# Reading an antibody interface on a bacterial disulfide oxidoreductase

The antibody Fv covers a mixed surface of this bacterial disulfide oxidoreductase. Helices present aromatic and aliphatic side chains alongside lysine and arginine, while neighbouring loops offer acidic groups and exposed backbone.

Target sequence: MRRTEDGKLEVFVYGTGIICASCVNAPSSEETASWLQSLFNRKYGEQIHVRYIDFQKPTNEEEKAFARRMMLEDLWYPVVLIEDEIVTEGNPNLKKIFKKLDQLGIKPIEDE

Starting design: VH: EVTLKESGPALVKPTQTLTLTCTFSGFSLATVKIEAGWIRQPPGKALEWLANIESEDDKDYNPSLKNRLTISKDTSKNQVVLTMTNMDPVDTATYYCARIRVIALAVWGQGTMVTVSS VL: DIQMTQSPSSLSASVGDRVTITCLASEDVDYALAWYQQKPGKAPKLLIYAAFKLPSGVPSRFSGSGSGTDYTLTISSLQPEDFATYYCQQFWELPYTFGGGTKVEIK

Structure prediction before any mutation:
């Protein structure tokens, strides 16, 4: 399970800052990552860290490999990865994201 | 700037089929992946969601309008098209198209009023 | 179908007032909720997405809050241009239903 040094589950959001016509009047990929982090903080507390990766500026071999896959498969960014699995692409699908987190044993904090 | 404009007949007789088009300006549907939807609002009443399209294999329809709705993209004309069969006077409304982004109707067209009357 | 109940259906308030509009879902919508502003004769405009996020260009006096079934739109200091009808919409489950609307009138 991919975790930060302090034990938070890492959720990756791959996107780019390049402006496209489909992005006009809509949140950027980085804004989507920020929104997901805020949502996870509200629902899951400190259990999840969202990491934004610009697929045009990969910083290691793993990021380069996924960036190549996005371009070859024409994936619809932003792409959300959890445990190396594409959970959603394009508009976030909250039901799929929450289902994946539940399968990993990540529980909401709403019952304190 | 990206804009959307609805077009279609202002008057339709009962039982006829309504065809509405949403024309996108400011980009090309042939080169840009866009998720879009249709919404209606009867005079003085609340909004009602009708249909969404992301691709020809990824469409959603309001179940209460069973088998009356068809949504499609015509990339050669830069349009999203809604067809609604068997029109009835209760279908009188302003019809809007909208661009969908991050689980919201992010950009709306101006709307087109459709009256269904004999 | 998830039913969205807005309250109040209408209200009157003075410029500068804090206005609160609520949206109650018949079942959990898990932050998959948007708020729209519609001025008379105009198309709706997105105010809030994902229950609490403001799109670029929306004034900071607008805010969204809530979770589960209970959601709130707040206008911290009502302005004359905020005269409109406000709608919530859920995007959790088909059909993507709207609330009945809340008409805000300026005194």
């Amino acid at each position: 399970m991919r975790r930060t040094e302090d034990g938070k589950l890492e959720v990756f959001v791959y996107g780019t800052g390049i402006i496209c016509a489909s992005c006009v009047n809509a949140p950027s990929s980085e804004e989507t990552a920020s929104w997901l982090q805020s949502l996870f903080n509200r629902k899951y507390g400190e259990q999840i860290h969202v990491r934004y990766i610009d697929f045009q500026k990969p910083t290691n071999e793993e990021e380069k490999a996924f960036a190549r896959r996005m371009m070859l498969e024409d994936l619809w960014y932003p792409v959300v990865l959890i445990e190396d699995e594409i959970v959603t692409e394009g508009n976030p699908n909250l039901k799929k994201i929450f289902k994946k987190l539940d399968q990993l044993g990540i529980k909401p904090i709403e019952d304190e | 700037e990206v804009t959307l404009k609805e077009s279609g007949p202002a008057l339709v007789k009962p039982t006829q089929t309504l065809t509405l088009t949403c024309t996108f300006s400011g980009f090309s549907l042939a080169t840009v992946k866009i998720e879009a939807g249709w919404i209606r609002q009867p005079p003085g009443k609340a909004l009602e969601w009708l249909a969404n399209i992301e691709s020809e294999d990824d469409k959603d329809y309001n179940p209460s309008l069973k088998n009356r709705l068809t949504i499609s993209k015509d990339t050669s004309k830069n349009q999203v098209v809604l067809t609604m069969t068997n029109m009835d006077p209760v279908d009188t409304a302003t019809y809007y198209c909208a661009r969908i982004r991050v689980i919201a109707l992010a950009v709306w067209g101006q709307g087109t009023m459709v009256t269904v009357s004999s | 179908d998830i039913q969205m109940t807005q309250s109040p259906s209408s209200l009157s308030a003075s410029v500068g007032d804090r206005v609160t509009i609520t949206c109650l879902a018949s079942e959990d919508v898990d932050y998959a909720l948007a708020w729209y502003q519609q001025k008379p004769g105009k198309a709706p405009k997105l105010l809030i997405y994902a229950a609490f996020k403001l799109p670029s260009g929306v004034p900071s006096r607008f805010s969204g809050s809530g979770s589960g079934t209970d959601y709130t739109l707040t206008i911290s200091s009502l302005q004359p241009e905020d005269f409109a009808t406000y709608y919530c919409q859920q995007f959790w489950e088909l059909p993507y239903t709207f609330g009945g609307g809340t008409k805000v009138e300026i005194k």

All structures here are computed, and each change in binding is a model's judgement of the interface rather than a measurement. H: and L: mark the binder's heavy and light chains, and target residues have no prefix. Numbering is sequential along each chain.

## L:p.Tyr31Arg

Q: What happens when L:Tyr31 becomes arginine?

A: Predicted affinity falls sharply, so the starting design stays. The tyrosine rests against Leu39, Arg42 and Lys43. The variant cannot be placed reliably, but bringing a positive charge to this basic patch plausibly causes repulsion.

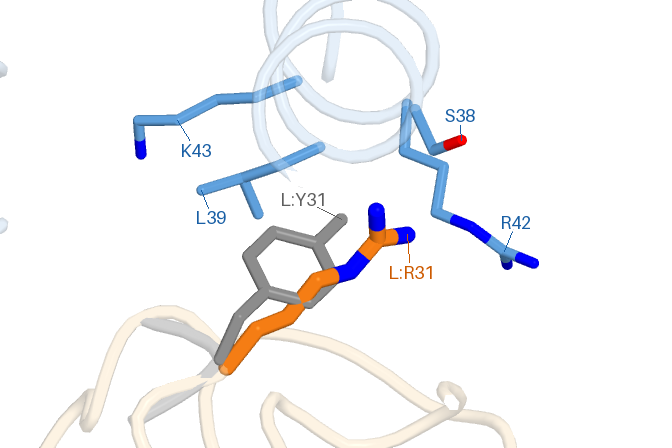
L:p.Tyr31Arg overlaid on the earlier pose, with the old side chain gray, the new one orange, and target Leu39, Arg42 and Lys43 blue. Only one of the repeated predictions is pictured each time, with dashes for its possible hydrogen bonds; the text counts only contacts that most of the models share.

## L:p.Asp30Phe + L:p.Glu93Trp

Q: How do phenylalanine at L:30 and tryptophan at L:93 compare with the original acids?

A: The variant is a poorer predicted binder and is set aside. L:Asp30 forms a salt bridge with Lys43 and touches Phe98, while L:Glu93 pairs with Lys95. The new pose is uncertain. Losing these charge pairs may explain the result, though neither edit is isolated.

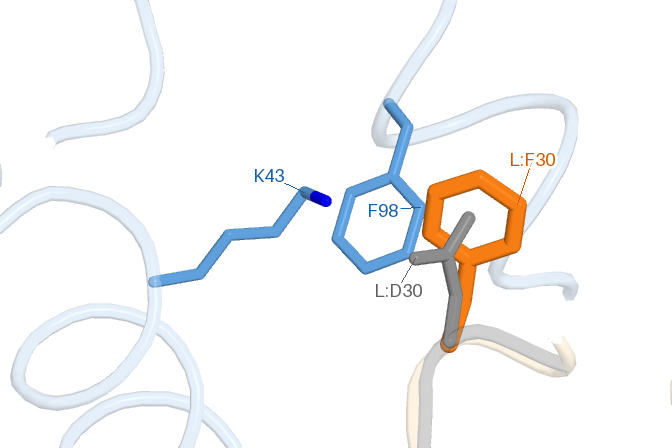
L:p.Asp30Phe overlaid on the earlier pose, beside Lys43 and Phe98.

## H:p.Glu56Arg

Q: What does reversing the charge at H:56 do?

A: Predicted affinity rises, making this the best design so far. In CDR-H2, the glutamate has no lasting target contact. Arginine forms a salt bridge with Glu89 and hydrogen-bonds to the Glu73 backbone, so a long, positive side chain appears to suit this acidic region. Several hydrogen bonds elsewhere also rearrange.

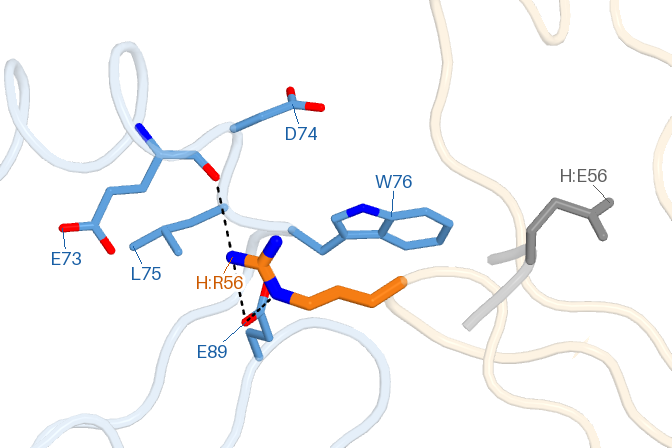
H:p.Glu56Arg near Glu73 and Glu89, with the old binder overlaid on the new pose.

## H:p.Ile103Phe

Q: How does phenylalanine fare in place of H:Ile103?

A: Expected binding is about the same, and isoleucine stays. Both residues contact Trp35 and Leu94. The ring also reaches Pro92 and Asn93, but this position's backbone hydrogen bond to Asn91 disappears, perhaps offsetting the extra packing.

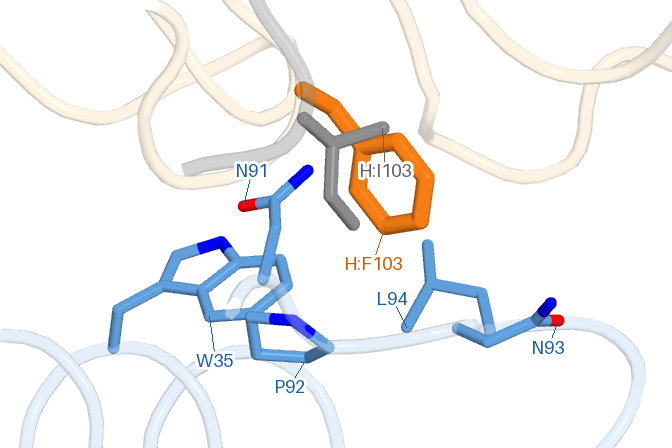
H:p.Ile103Phe among Trp35, Asn91, Pro92, Asn93 and Leu94.

## H:p.Ser55Asp

Q: What follows from changing H:Ser55 to aspartate?

A: This variant is expected to be a weaker binder, so serine remains. Either residue lies against Trp76. Neighbouring H:Arg56 gains a hydrogen bond to the Asp74 backbone but loses its packing against Glu89. The added negative charge may be unwelcome near the target's acids.

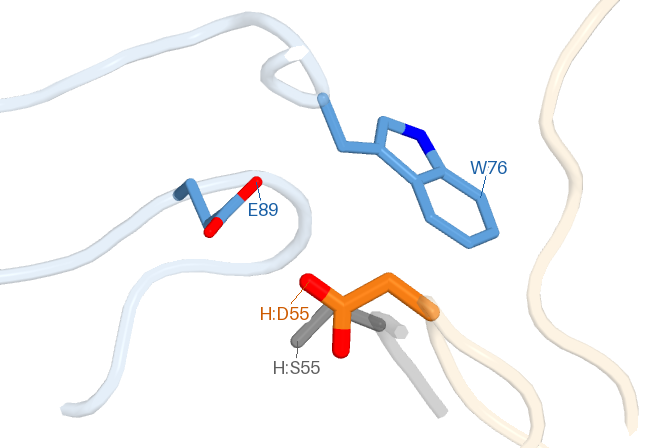
H:p.Ser55Asp with Trp76 and Glu89.

## H:p.Arg101Val

Q: What if H:Arg101 shrinks to valine?

A: Predicted affinity hardly moves, and the edit is not kept. Valine preserves the packing against Ala26 and Pro27 but loses the hydrogen bond to the Pro27 backbone. With bonds to Asn91 also shifting elsewhere, the arginine's charge seems dispensable.

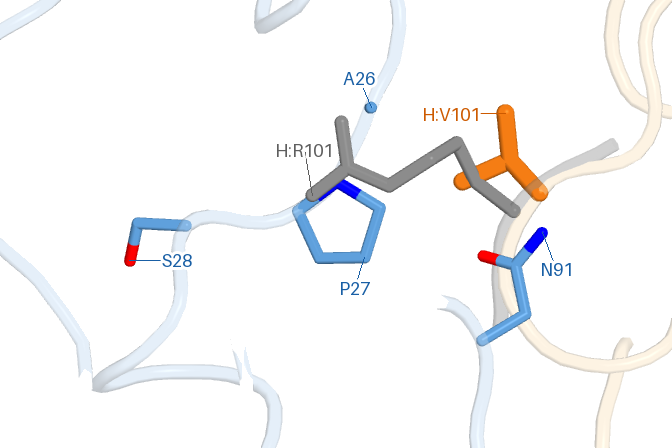
H:p.Arg101Val beside Ala26 and Pro27.

## H:p.Arg56Tyr

Q: How does tyrosine compare with arginine at H:56?

A: It gives a poorer predicted binder, so arginine is retained. Tyrosine touches Trp76 and hydrogen-bonds to Glu89 and the Asp74 backbone, but gives up the Glu89 salt bridge and the bond to Glu73. These neutral contacts apparently do not replace the charge pair.

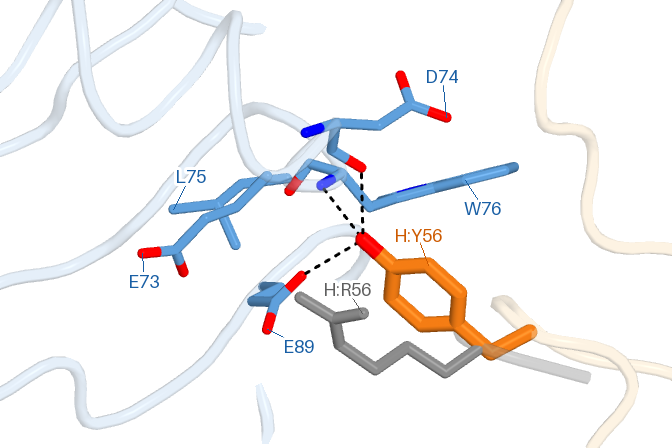
H:p.Arg56Tyr near Glu73, Asp74, Trp76 and Glu89.

## H:p.Ser55Val + H:p.Arg56Tyr

Q: What happens when valine at H:55 accompanies that tyrosine?

A: Predicted affinity falls relative to the best design so far, and both edits are dropped. Valine contacts Trp76 as serine does, and tyrosine again hydrogen-bonds to Glu89. The missing salt bridge, common to both tyrosine variants, is a likely cause.

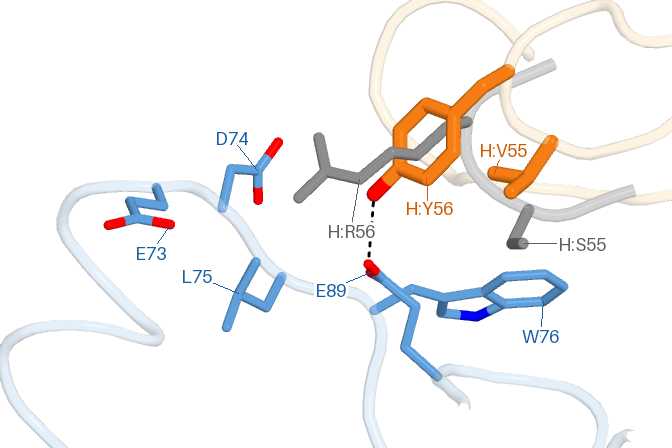
H:p.Ser55Val + H:p.Arg56Tyr beside Glu73, Trp76 and Glu89.

## H:p.Ile34Leu + L:p.Glu93Asp

Q: What is the effect of leucine at H:34 with aspartate at L:93?

A: Predicted binding is essentially unchanged, and the pair is not adopted. Leucine, like isoleucine, only grazes Trp76. The shorter acid still reaches Lys95, preserving the salt bridge.

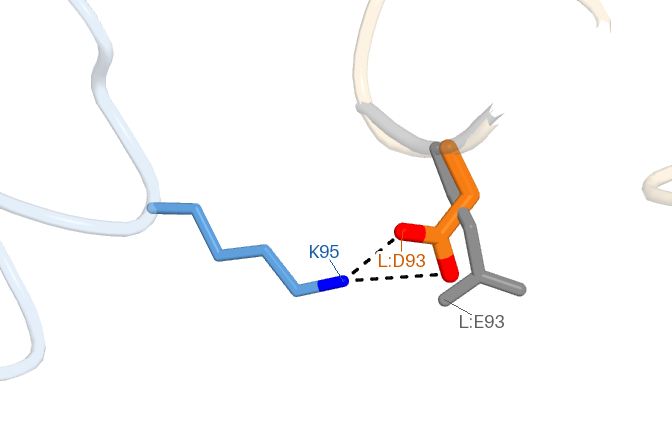
L:p.Glu93Asp beside Lys95.

## H:p.Ile34Phe + L:p.Glu93Asp

Q: And what about phenylalanine at H:34 with the same aspartate?

A: This is a better predicted binder, and both edits enter the best design so far. Aspartate again pairs with Lys95. Only H:34 differs from the previous variant, which points to phenylalanine, at least alongside this aspartate. Yet the ring scarcely meets Trp76. It may act indirectly, since hydrogen bonds shift elsewhere, with new ones from H:Glu35 and the H:Ile100 backbone to Asn91, and from H:Arg99 to the Val24 backbone.

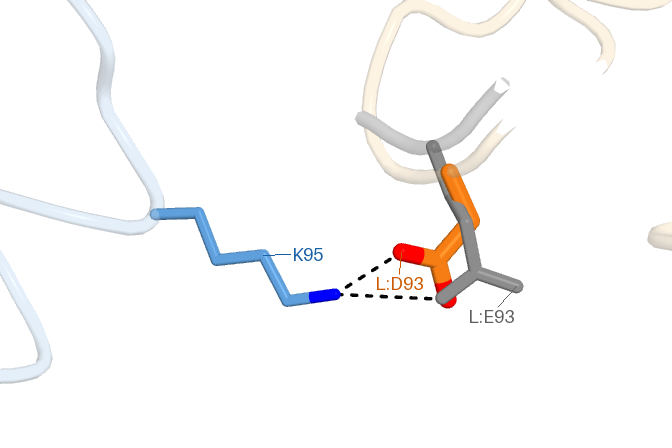
L:p.Glu93Asp and target Lys95 in this variant.

## L:p.Trp92Gln

Q: What does replacing L:Trp92 with glutamine do?

A: Predicted affinity stays roughly level, and tryptophan is kept. Its ring lies against Leu94, Lys95 and Phe98, whereas glutamine merely brushes Lys95. The contacts do not explain why losing this packing costs so little.

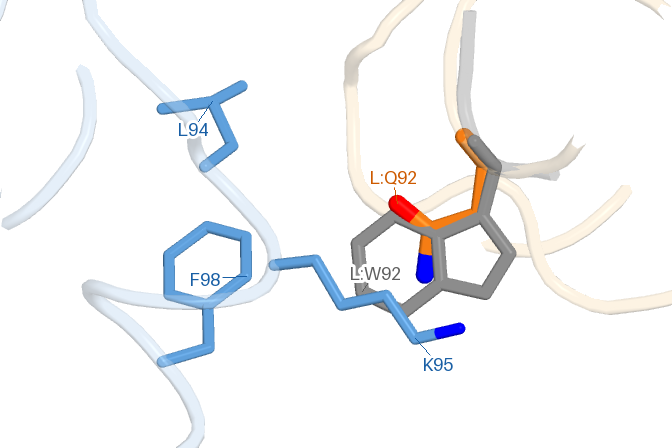
L:p.Trp92Gln with Leu94, Lys95 and Phe98.

## L:p.Lys53Asn

Q: How does the design respond to asparagine at L:53?

A: It is expected to be a stronger binder, and the edit is carried forward. Lysine and asparagine both contact Trp35, and H:Arg101 loses a hydrogen bond to Asn91, so the contacts offer no clear reason. Removing a positive charge near a helix bearing basic residues might help.

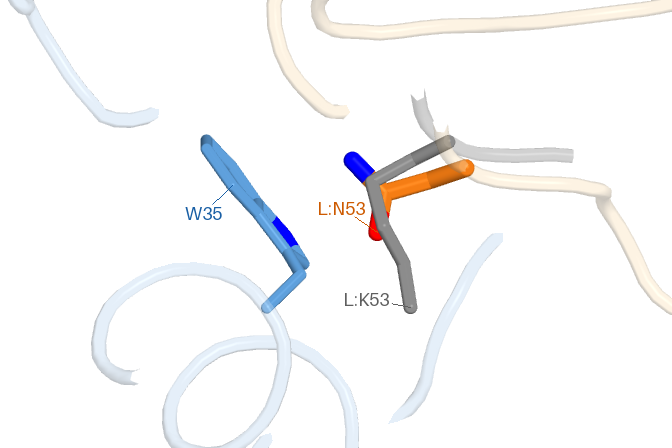
L:p.Lys53Asn beside Trp35.

## H:p.Phe27Ala + H:p.Lys33Ile

Q: What results from alanine at H:27 together with isoleucine at H:33?

A: Predicted affinity falls, and neither edit is kept. Alanine loses the phenylalanine's contact with Ser22. Isoleucine still meets Trp76 but lacks the lysine's salt bridge to Asp74 and hydrogen bond to that residue's backbone. Either edit, or both, could be responsible.

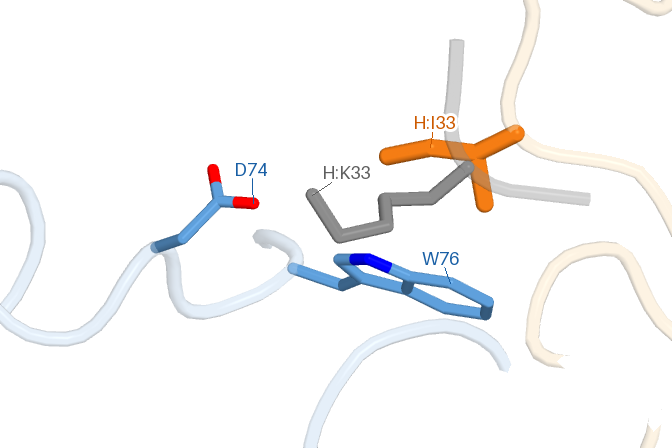
H:p.Lys33Ile near Asp74 and Trp76.

## H:p.Ile103Val + L:p.Tyr31Phe

Q: What if H:Ile103 becomes valine and L:Tyr31 becomes phenylalanine?

A: The variant is a comparable predicted binder, so the best design so far stands. Valine loses contact with Leu94 and only skims Pro92. Phenylalanine keeps the contacts with Leu39, Arg42 and Lys43, suggesting that the ring matters more there than the hydroxyl.

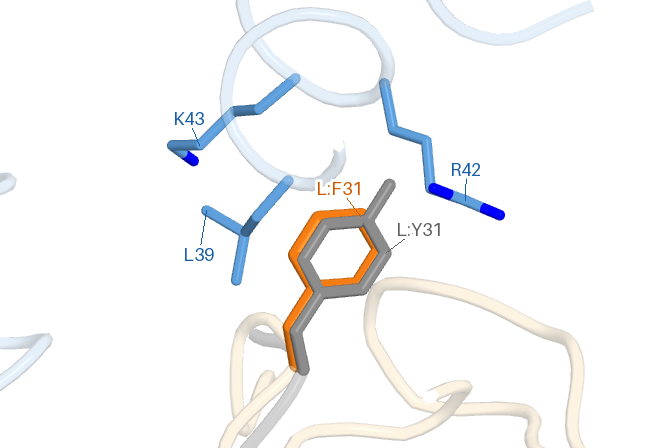
L:p.Tyr31Phe beside Leu39, Arg42 and Lys43.

## L:p.Ala50Ile

Q: What comes of enlarging L:Ala50 to isoleucine?

A: Little changes in predicted affinity, and alanine remains. Isoleucine keeps the Trp35 contact and extends to Leu39. There seems to be room for the bulk, but no clear reward.

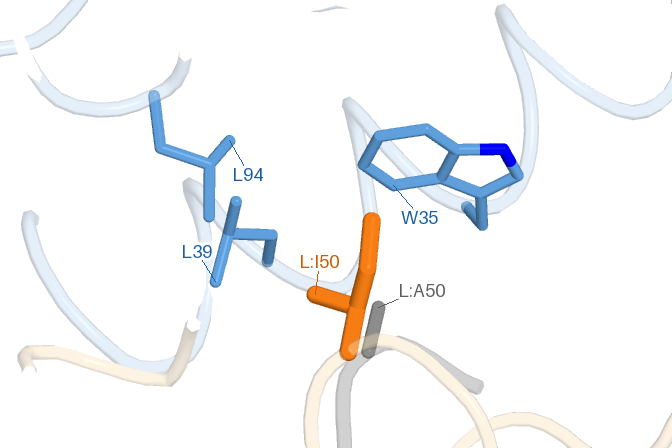
L:p.Ala50Ile among Trp35, Leu39 and Leu94.

## H:p.Ile34Phe + H:p.Glu56Arg + L:p.Lys53Asn + L:p.Glu93Asp

The best design overall carries these four edits. It is a far better predicted binder than the start, and its interface is modelled with confidence.

Final design: VH: EVTLKESGPALVKPTQTLTLTCTFSGFSLATVKFEAGWIRQPPGKALEWLANIESRDDKDYNPSLKNRLTISKDTSKNQVVLTMTNMDPVDTATYYCARIRVIALAVWGQGTMVTVSS VL: DIQMTQSPSSLSASVGDRVTITCLASEDVDYALAWYQQKPGKAPKLLIYAAFNLPSGVPSRFSGSGSGTDYTLTISSLQPEDFATYYCQQFWDLPYTFGGGTKVEIK

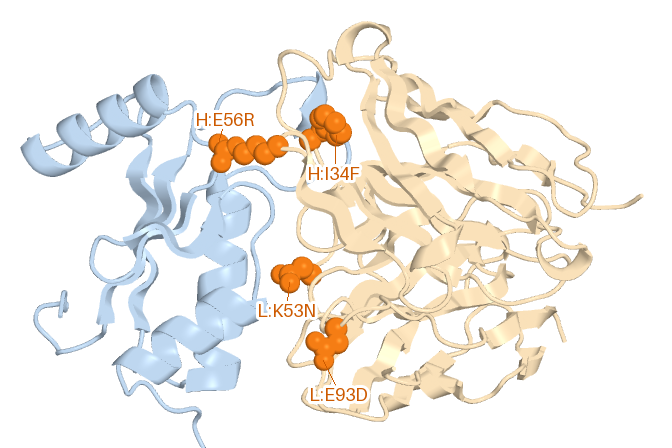
The final complex, with the target pale blue, the binder pale orange, and side chains that differ from the start as orange spheres.

## What this target wants from a binder

The predictions favor matched charges. On the heavy chain, H:Arg56 pairs with Glu89 and H:Lys33 with Asp74. On the light chain, L:Asp30 meets Lys43, and either acid at L:93 meets Lys95. The evidence is clearest for H:56, because the others change only in pairs.

They also favor an aromatic ring at L:31, phenylalanine at H:34 and asparagine over lysine at L:53. H:Val102 and L:Tyr49 cover Pro27 and Trp35 while the CDR-H3 backbone bonds to Asn91, though those two binder residues go untested. H:101, H:103, L:50 and L:92 tolerate the replacements tried, and extra packing alone brings no clear predicted gain.

The predictions argue against arginine at L:31, an acid at H:55, and trading salt bridges for aromatic or aliphatic side chains.